The chemical problem at this site is how to cover a surface that mixes greasy side chains, charged groups and exposed loop backbone without leaving buried polar atoms unpaired. The target is an FHA domain-containing protein, and the binder is a 63-residue miniprotein with two helices joined by a loop. All structures and binding effects here are computed, and none is measured.

Target sequence: MSIQLADYGDAQLERGIPGLEADNGPNSIVNRRNASTAEIDFGVAIAAGADADTAVLPSTGCRIIGLSVRHATMQADKSGNVSYAPKATIPVMEIGRLWAIPKDPVSPGDAVTTDATGALSTGGTIPVPGALWETPAAAGSIARVRINLLPSMPAASSTSKKTTSTQVE

Starting binder: SSSEEAREFAERLFDRLYQQFNDEVEREIREEGQITLEDFNRHYEEFLERFEREFERWLRRQQ

Predicted starting complex, target first:
């Protein structure tokens, strides 16, 4: 019997395990450094920081760049980490599907919104562009989000590249 | 080396069982219409327990 395995699991289970990748479909995950002074949770919206390699929590008028990921690797799950500390590297999903905890009830097809904490919901004031809820959930439960933020093309092109996820939907 | 072999086995086992976890969650959503946070966490904990059991079983076979 190991009390420490139960304690480790209990801390993660109380918060749920948001930020887990929801399948092996096409994805794009890029690393950004947490430039805020606050810890950033798993499975929340991430905004561009002042520098190209940085990320911060959302604010009015920000550019949302993706969702924070919790990798389900043996090392990550054994570490006991529950958030990304200031200056830590955050894996940010730009394209893919992610398990997340909505603040309010959501239904499939609902737009994804966020707030200053990065928490996800629907009907709020800060949109997460290119994202939608794929499964229903009560507030505080778990649902799948699909996100597809198209990268900007170099200045030589004015047309956006059509993504596979747009056609599949 | 035996530690490299163990790491590679653990990584493959973890990936396979993680896919099964996602399949189980997707199945429950399909069958019940949604999944509660409690049931999601239960599936994840069961995945971790299965990983631990299977990895320990494999380690014992290496003796």

Each round is compared with the parent sequence, meaning the best design so far. Replacements are always in the binder.

For binding to the target, F40R is predicted to be severely detrimental. F40, on helix 2, rests against target L20, W99 and I142, whereas the arginine variant has no reliable pose. I infer that this hydrophobic patch cannot compensate for stripping water from a charged group.

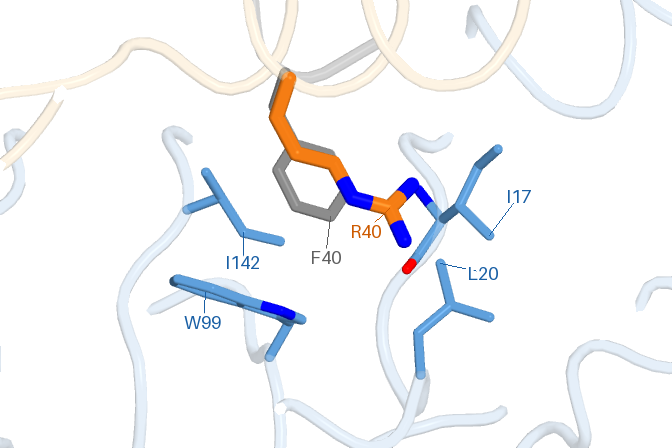
F40R laid onto the parent's pose near target I17, L20, W99 and I142, with the old side chain gray, the new one orange and target residues blue. Only one of the repeated predictions is pictured each time, with dashes for its possible hydrogen bonds; some don't hold up in repeat predictions, and the text doesn't count them.

I29Y probably impairs binding, going by the prediction. I29, on helix 1, contacts target W99 and T135. Tyrosine keeps T135 but trades W99 for P136, the binder shifts, and its N41 loses a hydrogen bond to the target L13 backbone. A new contact between binder F55 and target I3 does not compensate. The ring seems a poor fit for the space isoleucine fills.

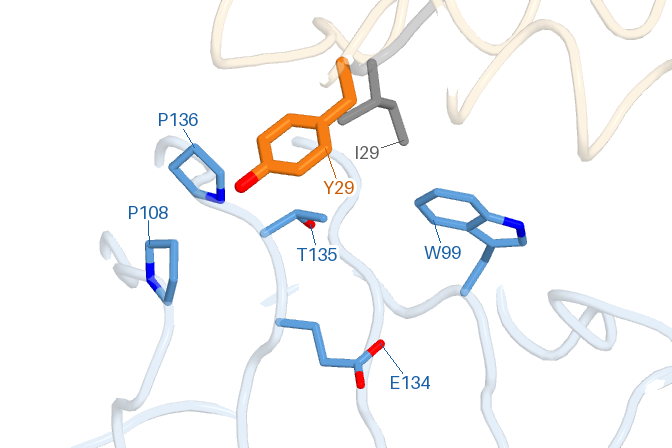
I29Y with target W99, P108, E134, T135 and P136.

Here's my read on Q19E/F21L/Q34R: probably a large loss in predicted affinity. On helix 1, Q19 only grazes target N24 and F21 has no lasting target contact, while loop residue Q34 brushes target P136, A137 and A138. The variant finds no dependable pose. Such light contacts don't explain that, and no single replacement can be blamed.

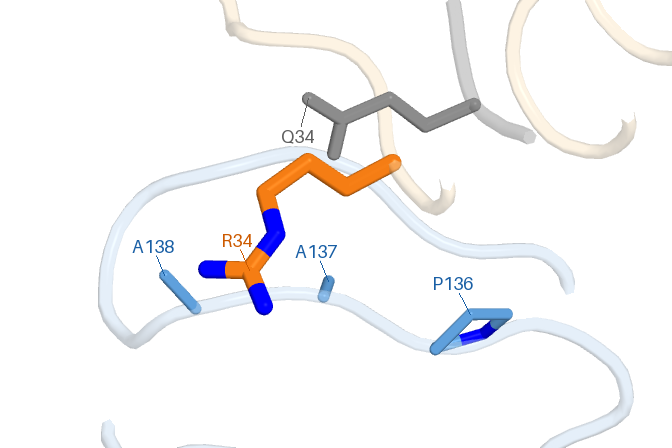
Q34R with target P136, A137 and A138.

For binding to the target, F40D is expected to be severely detrimental. The ring's packing against target L20, W99 and I142 again gives way to an uncertain pose. Since both charges fare badly, the likely requirement is nonpolar bulk.

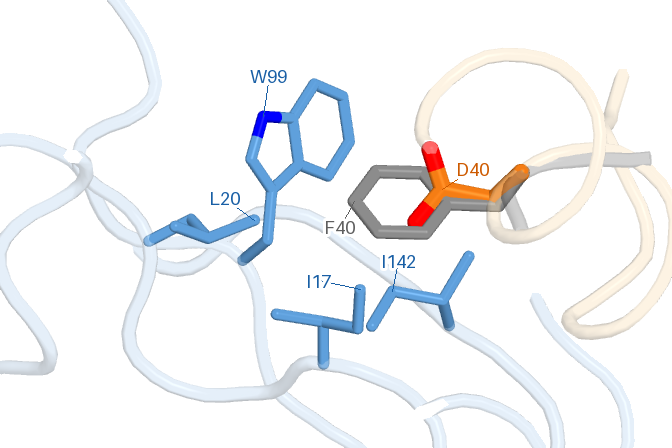
F40D laid onto the parent's pose near target I17, L20, W99 and I142.

N22D probably weakens the modelled binding. Both side chains at this helix 1 position touch target A22 and hydrogen-bond to W99, and binder L37 even gains target I101, so the contacts offer no explanation. Perhaps a carboxylate is unwelcome near the target's acidic E21 and D23.

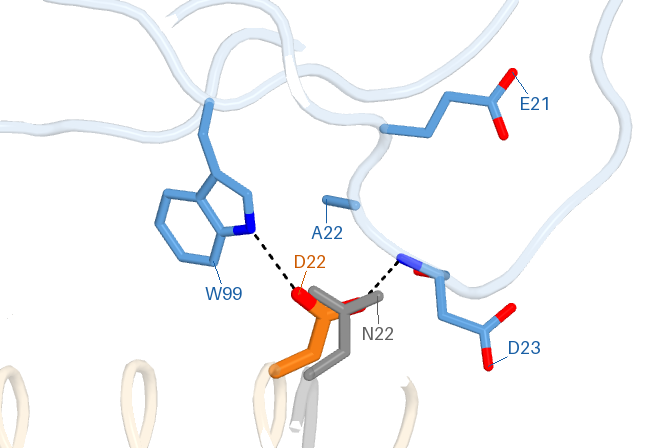
N22D with target E21, A22, D23 and W99.

My read on Y18V is a probable loss in predicted affinity. Y18, on helix 1, lies against target A72 and hydrogen-bonds to the E21 backbone. Valine does neither and merely skims target N24, while binder I35 and L37 lose hold of target S141. Tyrosine's reach and hydroxyl may both help seat the binder.

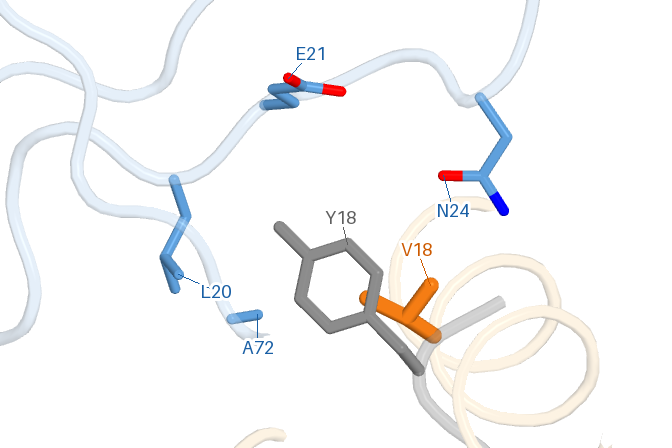
Y18V with target L20, E21, N24 and A72.

For binding to the target, E26W is predicted to be neutral. E26, on helix 1, hardly meets target R144, while tryptophan lies against both R144 and T135. The added surface may only offset the loss of a complementary charge. The starting design remains the parent sequence.

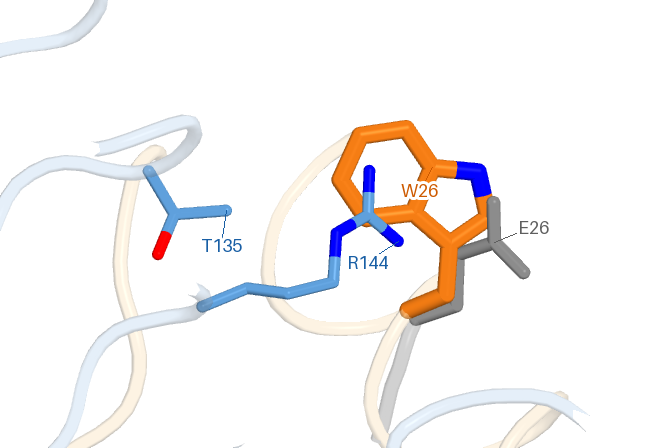
E26W with target T135 and R144.

L48R probably improves binding, according to the prediction. L48, on helix 2, has no persistent partner, but arginine reaches target Y8 and forms a salt bridge with D77. Elsewhere, binder F55 gains target I3 and binder L37 loses target S141. A long, positive side chain plausibly puts an idle position to work. L48R enters the parent sequence.

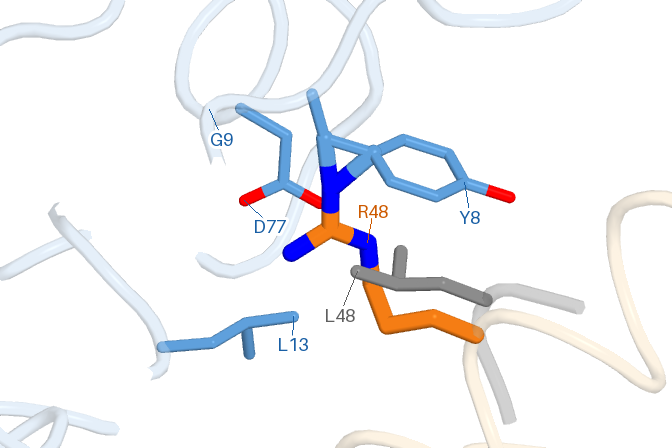
L48R with target Y8, G9, L13 and D77.

Here's my read on N41V: probably a gain in predicted affinity. N41, on helix 2, hydrogen-bonds to the target L13 backbone. Valine gives that up and nestles against target L13, E14 and I17. The pose shifts, moving binder E52 from target L5 to M74 and taking binder F55 off target I3. This target helix apparently rewards nonpolar packing more than that hydrogen bond. N41V is carried forward too.

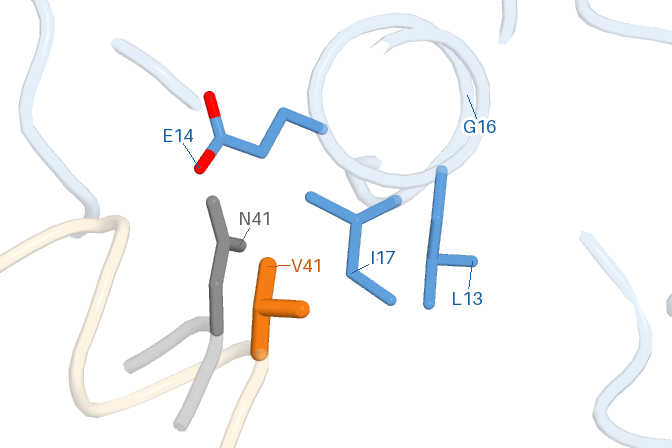
N41V with target L13, E14, G16 and I17.

For binding to the target, F14M is expected to be neutral. Binder F14, on helix 1, sits against target A72, which methionine scarcely reaches. That contact seems to contribute little at this stage, and the parent sequence keeps F14.

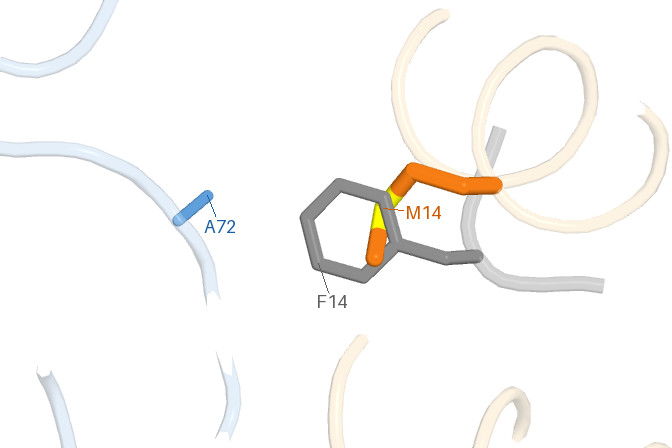
F14M with target A72.

Y44F probably impairs the computed binding. In the current parent sequence, Y44 on helix 2 contacts target L13, I17, L20 and A72 and hydrogen-bonds to R70 and D77. Phenylalanine retains only I17, L20 and A72, and binder R48 also loses its salt bridge to target D77. The hydroxyl appears to organize the polar edge of this patch.

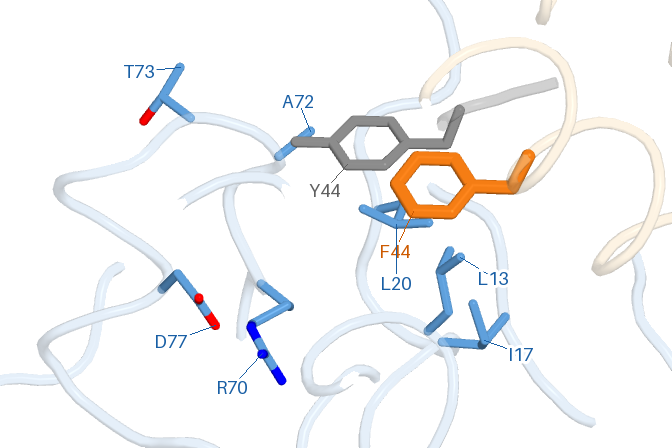
Y44F with target L13, I17, L20, R70, A72, T73 and D77.

My read on N22Q/L37Q/E38D is a probable large drop in predicted affinity. Q22 keeps the contacts with target A22 and W99 and adds a hydrogen bond to the E21 backbone. On helix 2, L37 packs against target E14, I101 and I142 and makes a backbone hydrogen bond to S141; Q37 has only a bond to the G140 backbone. D38 loses the faint touch of E38 on target E14. I suspect the missing leucine packing, but this round cannot isolate it.

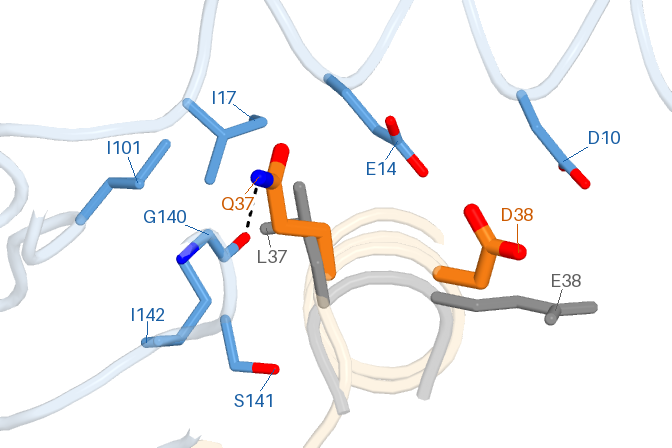
L37Q/E38D with target D10, E14, I17, I101, G140, S141 and I142.

For binding to the target, R48W is predicted to be neutral. Tryptophan swaps the salt bridge with target D77 for a hydrogen bond and adds packing against I3, T73 and M74, while binder V41, E45 and E52 give up some contact. Reach and a hydrogen-bond donor, which both residues offer and leucine lacks, may matter more than charge. R48 stays.

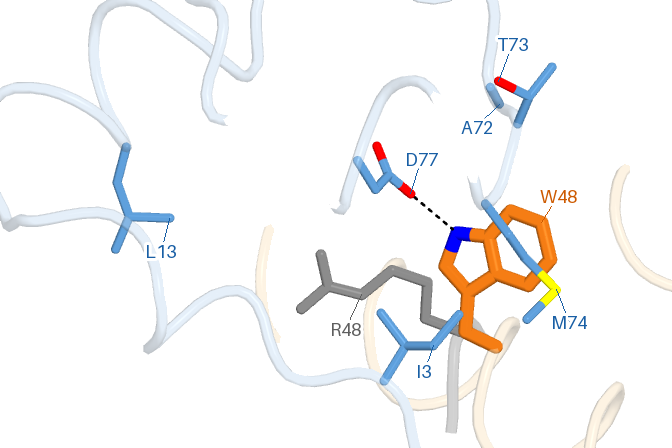
R48W with target I3, L13, A72, T73, M74 and D77.

E45K probably makes no difference to the modelled binding. E45, on helix 2, touches target L13 and sits close to the like-charged target D10. Lysine keeps L13 and removes that repulsion, but forms no salt bridge. Relieving the repulsion seems insufficient by itself, and E45K is not kept.

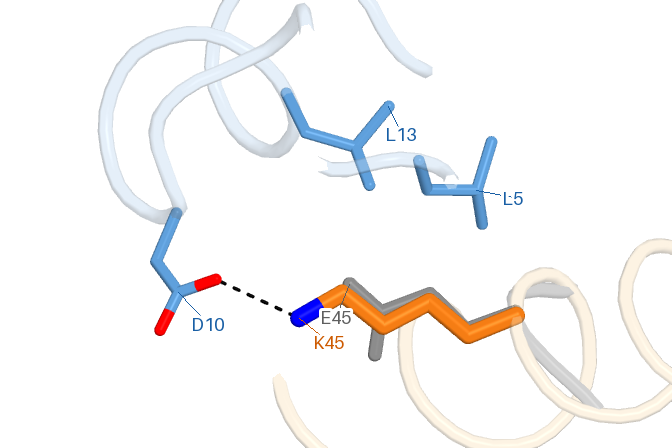
E45K with target L5, D10 and L13.

Here's my read on I29L: probably a loss in predicted affinity. Leucine contacts target W99 and T135 just as isoleucine does, so the local contacts don't account for it. Farther off, binder F14, Y18 and N22 gain contacts, but binder Q34 loses its hydrogen bond to the target A138 backbone, and V41 and E52 lose target I17 and M74. Taken with I29Y, this suggests that isoleucine's particular shape helps position the binder.

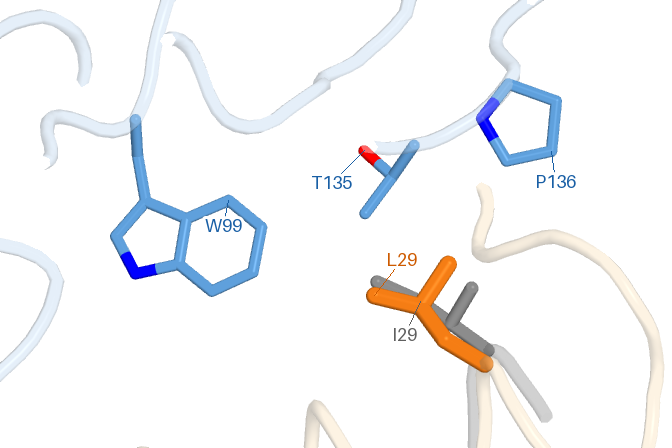
I29L with target W99, T135 and P136.

For binding to the target, A10G/E45R/E52G is predicted to be beneficial. R45 keeps target L13 and forms the salt bridge with D10 that lysine does not. G10, on helix 1, just brushes target M74, while G52, on helix 2, gives up its contact there. Binder F14 gains target T73 and M74, and N22 bonds to the target E21 backbone, although binder Y44 and R48 lose their polar links to target D77. The new salt bridge is a plausible contributor, but the glycines could also let the helices settle differently, so the credit belongs to the set. All three are kept.

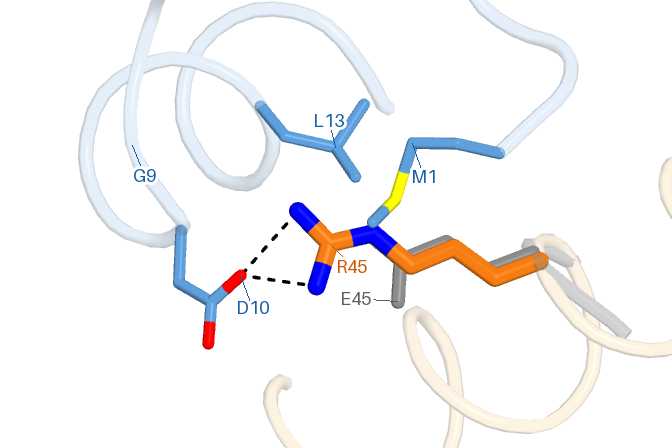
E45R with target M1, G9, D10 and L13.

The best design overall is therefore A10G/N41V/E45R/L48R/E52G, with a confidently modelled interface and far better predicted binding than the start.

Final binder: SSSEEAREFGERLFDRLYQQFNDEVEREIREEGQITLEDFVRHYREFRERFGREFERWLRRQQ

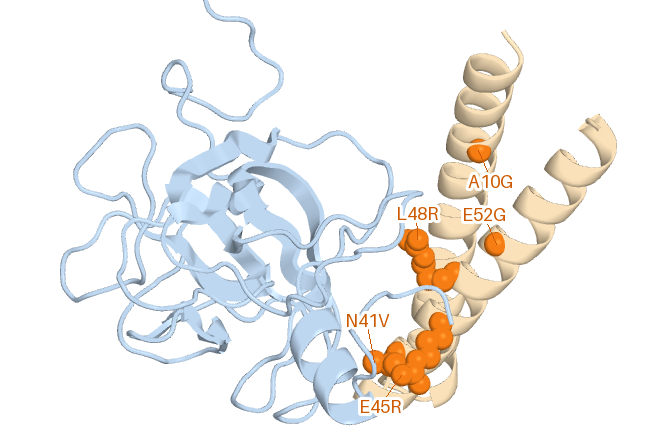
The final complex, with the target pale blue, the binder pale orange and side chains that differ from the start as orange spheres.

What the predictions favor on this target is a well-fitted hydrophobic center. Binder F40 covers target I17, L20, W99 and I142, flanked by a small nonpolar V41 against the target's L13–I17 helix and by isoleucine at 29 against target W99 and T135. Binder L37 on target I101 and I142 also looks worth keeping, though it is never changed alone.

Around that center, the predictions favor tyrosine at binder 18, reaching the target E21 backbone, and a neutral amide at 22 beside target W99. Tyrosine is also preferred at 44, although its bond to target D77 is absent from the final model. Position 48 suits a long hydrogen-bond donor, and the final arginine there reaches the backbone of target T73 and M74. Arginine at 45 pairs with target D10, with support only in combination with the glycines. Positions 14 and 26 tolerate the alternatives tried.

The predictions argue against either charge at 40, aspartate at 22, valine at 18, phenylalanine at 44, and tyrosine or even leucine at 29. They also give no reason to add bulk merely because it touches more of the target.